Antibody variants against an MmcQ/YjbR family protein

The target is a bacterial MmcQ/YjbR family DNA-binding protein: MSNKIIDDVRAWGLTLPGAHLKSPWPEHSDLAVNDKTFAYLSTGDAFRMSVKLRFTSEVALDLPFATPTAYGLGKSGWVTFEPEDRSIPDLKQLREWVEESYRAQAPKKLVKELDARD

The starting antibody Fv, numbered sequentially along each chain: VH: QVQLVQSGAEVKKPGASVKVSCKASGYTFTDYLMHWVRQAPGQGLEWMGYIDPEDGSTKYAQNFQDRVTMTRDTSISTAYMELSRLRSDDTAVYYCARMDVDFDKMIGRVYWGQGTTVTVSS VL: DIVMSQSPSSLSASVGDRVTITCKSSQSIYMRMFSIYLLAWYQQKPGKSPKLLIYWANKLASGVPDRFSGSGSGTDFTLTISSLQPEDFATYYCQQTYDGFTFGQGTKLEIK

Every structure and every effect on binding here is a computational prediction rather than a measurement.

We begin in heavy-chain CDR-H2, where Asp52 hydrogen-bonds to target Ser76 and Ser57 grazes target Lys75. Does the pair D52N and S57R weaken binding?

Prediction: No, it strengthens it, and this variant becomes the reference, the running best on which we build. Both new residues only brush the target helix, so their contacts do not explain the gain.

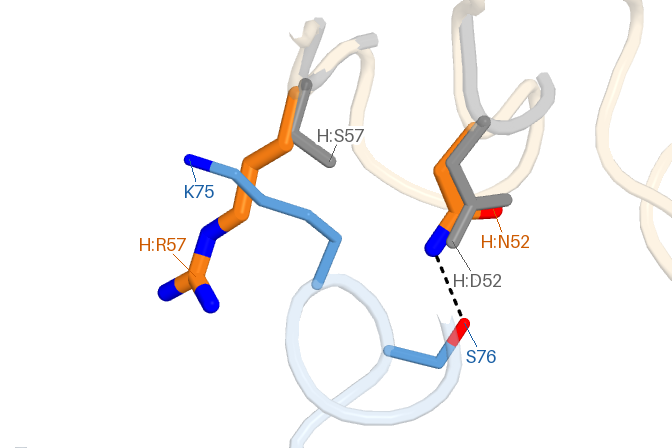
Heavy-chain D52N and S57R beside target Lys75 and Ser76, with old side chains gray, new ones orange and target residues blue. Dashes in these pictures mark polar contacts in a single prediction; the text goes by what most predictions agree on, which may be fewer bonds.

Heavy-chain Asn52 now sits lightly against target Lys75 and Ser76. How would you categorise N52D: affinity-enhancing, affinity-reducing or affinity-neutral?

Prediction: Affinity-reducing. The hydrogen bond to target Ser76 returns, and heavy-chain Arg57 adds one to the backbone of target Lys75, yet Asn remains preferable. Perhaps stripping water from a carboxylate costs more than these bonds repay.

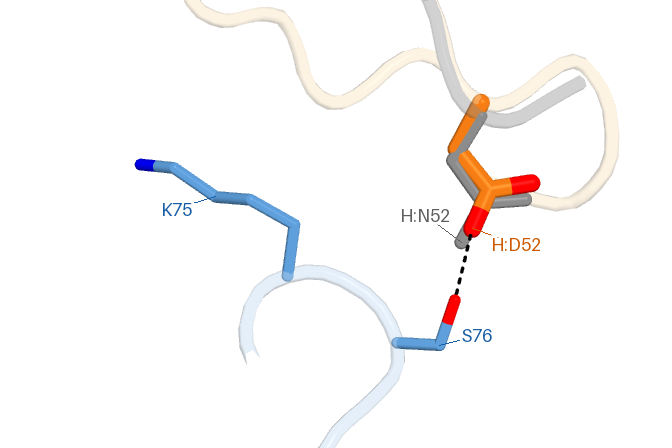
Heavy-chain N52D beside target Lys75 and Ser76.

Heavy-chain Arg57 skims target Lys75, while light-chain Tyr98 in CDR-L3 rests on target Ala70 and pairs backbones with Tyr71. Gain, loss or no change from heavy-chain R57Y with light-chain Y98W?

Prediction: Loss. The antibody cannot be placed reliably, and the trial does not tell us which aromatic replacement is responsible.

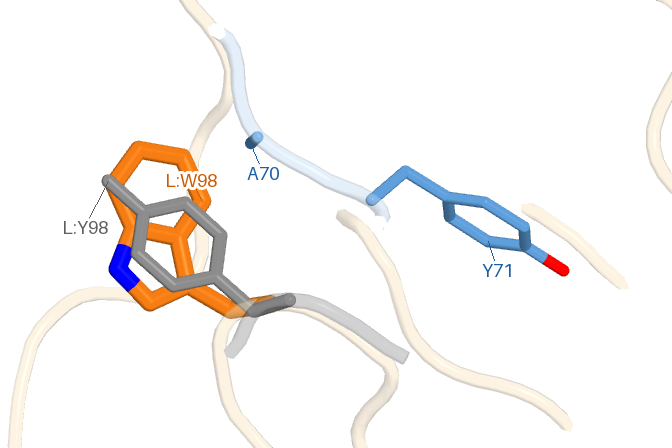
Light-chain Y98W beside target Ala70 and Tyr71.

In CDR-H3, heavy-chain Asp104 forms a salt bridge with target Lys22 and hydrogen bonds with Thr37 and Tyr40. Does D104R weaken binding?

Prediction: Yes, severely. No dependable pose emerges, but a long, positive side chain probably suits neither the lysine nor the hydroxyl groups that met the carboxylate.

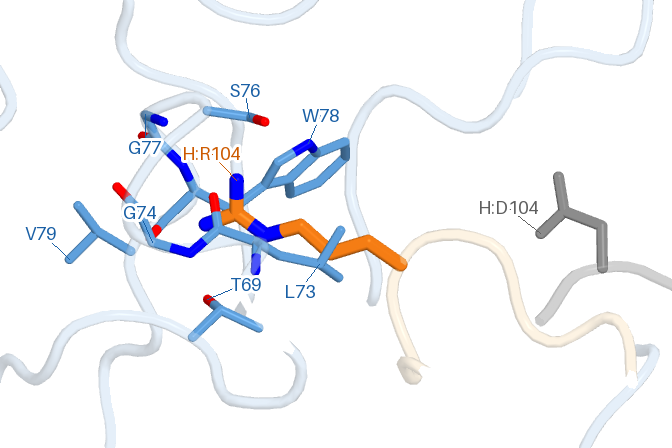
Heavy-chain D104R laid onto the reference pose, with target residues including Leu73, Ser76 and Trp78.

In CDR-L1, light-chain Arg32 lies against target Arg48 and forms a salt bridge with Glu82. Is R32N affinity-enhancing, affinity-reducing or affinity-neutral?

Prediction: Affinity-reducing. The new contacts are uncertain, although a short, neutral amide cannot replace the salt bridge, which may account for the loss.

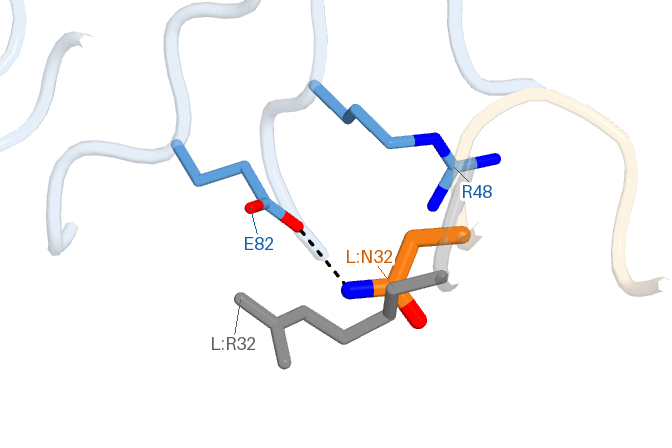
Light-chain R32N beside target Arg48 and Glu82.

Light-chain Arg32 therefore keeps its bridge to target Glu82, and heavy-chain Glu54 in CDR-H2 has another to target Arg54. Gain, loss or no change from heavy-chain E54D with light-chain R32H?

Prediction: A large loss. The modelled complex is too uncertain to read. Both side chains shorten and histidine is mostly uncharged, so both bridges may suffer, but we cannot divide the blame.

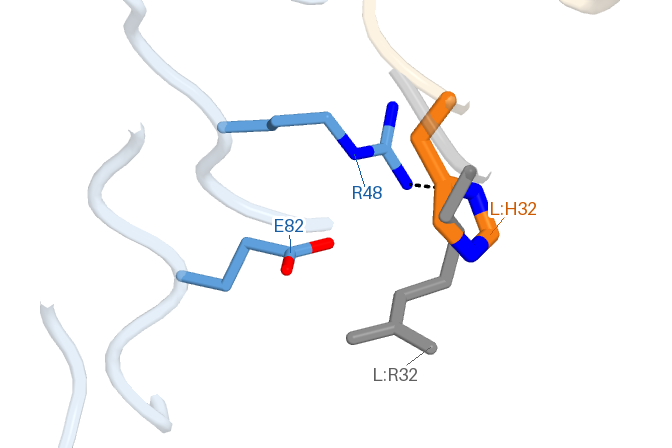
Light-chain R32H beside target Arg48 and Glu82.

Return to heavy-chain Asn52 and its faint contact with target Lys75 and Ser76. Does N52T weaken binding?

Prediction: No, binding looks unaffected, and the reference keeps Asn. Threonine settles against target Ser76, and heavy-chain Asp31 gains a salt bridge to target Lys36. With Asn and Thr comparable and Asp worse, this position seems to prefer a small, neutral, polar residue.

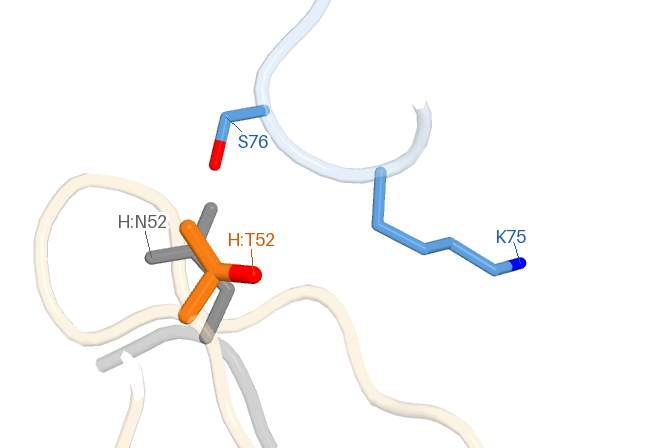
Heavy-chain N52T beside target Lys75 and Ser76.

Heavy-chain Asp100 in CDR-H3 scarcely reaches Tyr71, which lies in a target loop. Where does D100P belong: affinity-enhancing, affinity-reducing or affinity-neutral?

Prediction: Affinity-enhancing, and it joins the reference. Proline also makes little contact with Tyr71. Heavy-chain Asp31 bridges to target Lys36 and light-chain Met33 meets target Met49, while backbone hydrogen bonds to target Tyr71, Trp25 and His28 disappear. Proline may help by stiffening the loop or by removing a poorly paired charge.

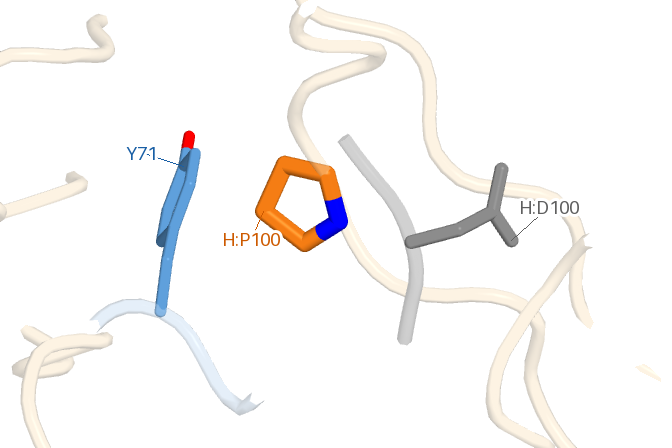
Heavy-chain D100P beside target Tyr71.

Light-chain Thr97 in CDR-L3 presses against that same target Tyr71. Gain, loss or no change from T97W?

Prediction: Gain, and the mutation is carried forward. Tryptophan keeps the contact, plausibly giving the tyrosine ring a broader surface. Heavy-chain Pro100 gains a backbone hydrogen bond to target Tyr71, heavy-chain Asp55 bonds to target Ser76, and heavy-chain Glu54 bridges to target Lys36. Meanwhile, heavy-chain Leu33 leaves target Gly72 and light-chain Leu38 leaves target Tyr71.

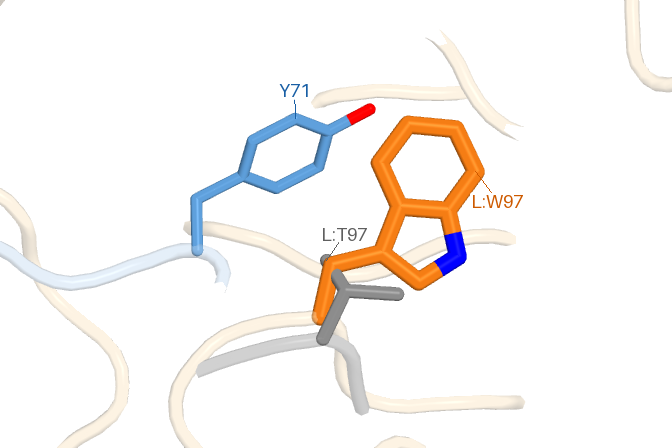
Light-chain T97W beside target Tyr71.

Light-chain Met33 in CDR-L1 nestles among target Tyr40, Arg48 and Met49, and light-chain Tyr98 still holds target Ala70 and Tyr71. Does M33D with Y98M weaken binding?

Prediction: Yes, greatly. There is no trustworthy pose to inspect. A charge in methionine's packing site could be costly, as could losing the tyrosine ring, and this trial cannot separate the two.

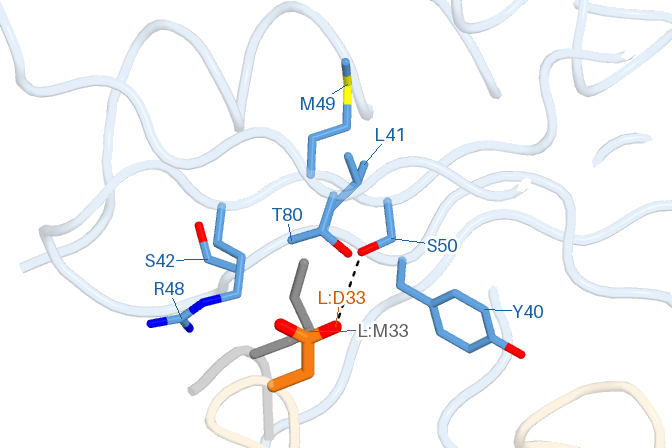
Light-chain M33D among target residues including Tyr40, Arg48 and Met49.

In the current reference, heavy-chain Glu54 forms salt bridges with target Lys36 and Lys52. Would you call E54A affinity-enhancing, affinity-reducing or affinity-neutral?

Prediction: Strongly affinity-reducing. Alanine makes no lasting contact, and heavy-chain Asp55 loses its bond to target Ser76. Some packing shifts from target Tyr40 and Tyr71 toward Trp25. The paired lysines apparently need an acidic partner.

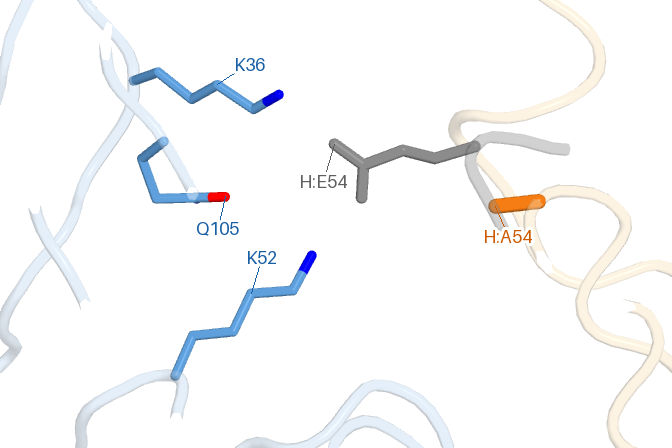
Heavy-chain E54A beside target Lys36, Lys52 and Gln105.

Heavy-chain Met106 in CDR-H3 leans on target Tyr71. Gain, loss or no change from M106V?

Prediction: Loss. Valine only grazes the tyrosine, probably because it lacks methionine's reach. The light chain gains packing against target Trp25 and Tyr71, but heavy-chain Glu54 and Asp55 lose their respective links to target Lys36 and Ser76.

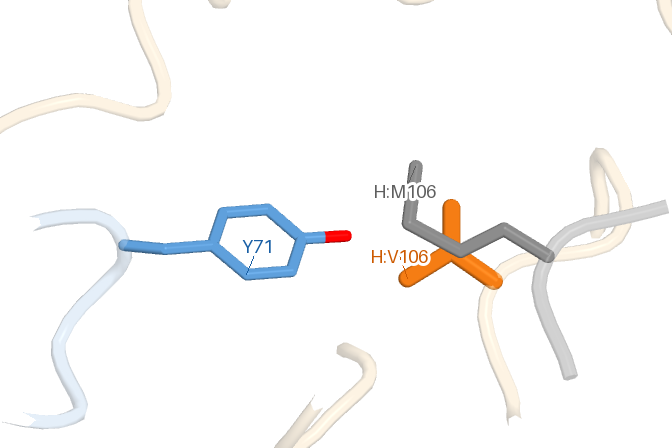
Heavy-chain M106V beside target Tyr71.

Light-chain Met31 in CDR-L1 makes only glancing contact with target Thr69 and Ala70. Does M31T weaken binding?

Prediction: Yes, by a wide margin. Threonine holds no steady contact, and heavy-chain Phe103 leaves target Tyr40, although packing appears elsewhere on target Tyr71 and Trp25. These changes hardly explain so large a loss; perhaps a branched residue alters the loop's shape.

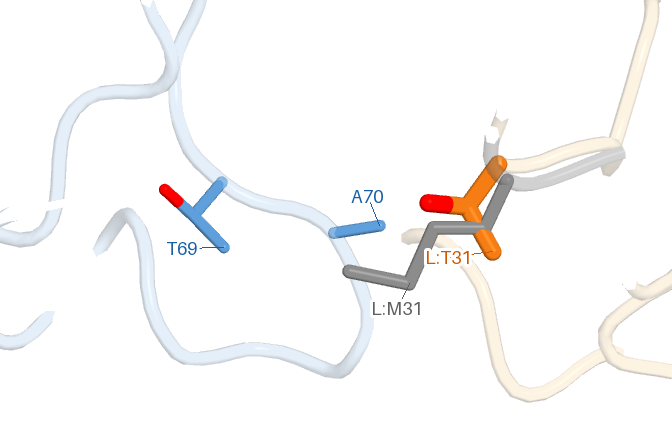
Light-chain M31T beside target Thr69 and Ala70.

Heavy-chain Pro100 hydrogen-bonds through its backbone to target Tyr71. Which category fits P100Y: affinity-enhancing, affinity-reducing or affinity-neutral?

Prediction: Strongly affinity-reducing. The new tyrosine finds no stable partner. Its CDR-H3 neighbours gain contacts, but heavy-chain Phe103 leaves target Tyr40, and CDR-H2 loses links to target Lys36 and Ser76. Since proline outperforms both Asp and neutral Tyr, its benefit probably involves loop geometry.

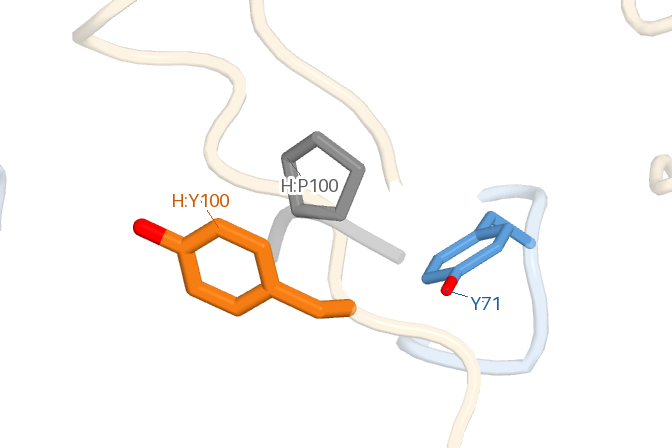
Heavy-chain P100Y beside target Tyr71.

Heavy-chain Tyr50 in CDR-H2 covers target Gly72. Heavy-chain Asp102 in CDR-H3 bridges to target Lys22 and hydrogen-bonds to Thr37 and Tyr40. Gain, loss or no change from Y50Q with D102V?

Prediction: A large loss. The binding geometry is unresolved. Valine cannot sustain the aspartate's polar network, and glutamine lacks a ring to lay over glycine, so either mutation could contribute.

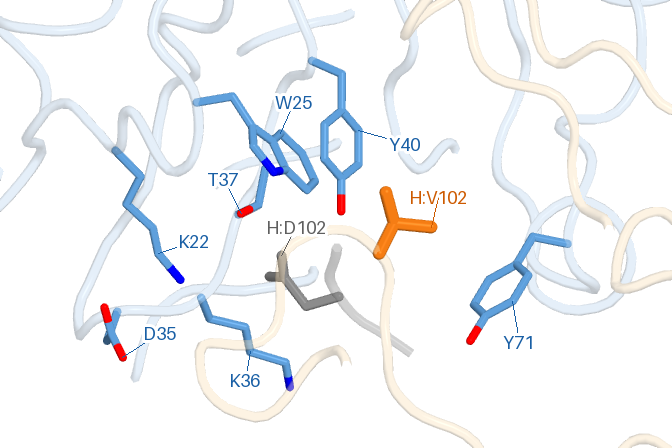
Heavy-chain D102V laid onto the reference pose, with target residues including Lys22, Thr37 and Tyr40.

Heavy-chain Phe103 in CDR-H3 fits against target Tyr40 and Tyr71. Does F103W weaken binding?

Prediction: Yes, sharply. Tryptophan keeps target Tyr40 but trades Tyr71 for Trp25, while heavy-chain Asp55 and Arg57 lose their hydrogen bonds to the target helix. The larger ring may shift the interface in a way that new packing elsewhere cannot offset.

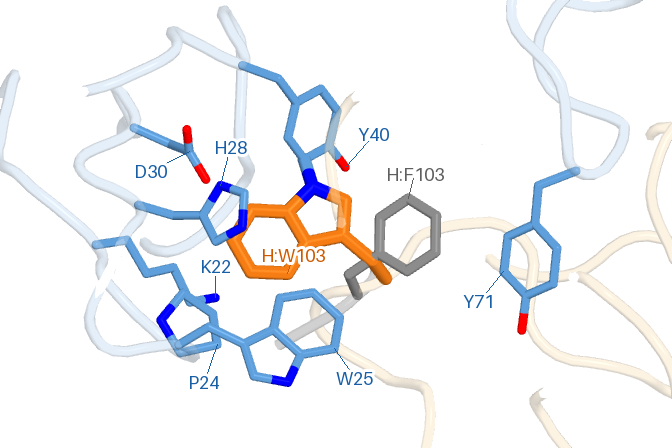
Heavy-chain F103W among target residues including Trp25, Tyr40 and Tyr71.

The best design carries heavy-chain D52N, S57R and D100P with light-chain T97W. It is predicted to bind far better than the start, with moderate confidence in its modelled interface.

Its sequence: VH: QVQLVQSGAEVKKPGASVKVSCKASGYTFTDYLMHWVRQAPGQGLEWMGYINPEDGRTKYAQNFQDRVTMTRDTSISTAYMELSRLRSDDTAVYYCARMPVDFDKMIGRVYWGQGTTVTVSS VL: DIVMSQSPSSLSASVGDRVTITCKSSQSIYMRMFSIYLLAWYQQKPGKSPKLLIYWANKLASGVPDRFSGSGSGTDFTLTISSLQPEDFATYYCQQWYDGFTFGQGTKLEIK

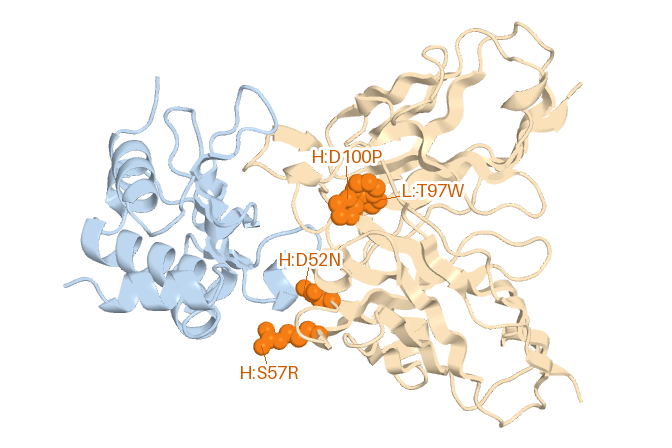
The final complex, with the target pale blue, the antibody pale orange and side chains that differ from the start as orange spheres.

So what does this target want from a binder? The predictions favor aromatic and long hydrophobic side chains around target Tyr71, supplied by heavy-chain Phe103 and Met106 and light-chain Trp97 and Phe101, with light-chain Tyr98 pairing along the backbone. Light-chain Met33 and Phe34 extend that packing over target Tyr40.

They also favor matched charges: heavy-chain Glu54 for target Lys36 and Lys52, heavy-chain Asp102 and Asp104 for target Lys22, and light-chain Arg32 for target Glu82. In support, they prefer a small, neutral, polar residue at heavy-chain 52, proline at heavy-chain 100 and methionine at light-chain 31.

They argue against removing or reversing those charges, shortening heavy-chain Met106 or enlarging heavy-chain Phe103, and against assuming that a residue with little target contact is free to change.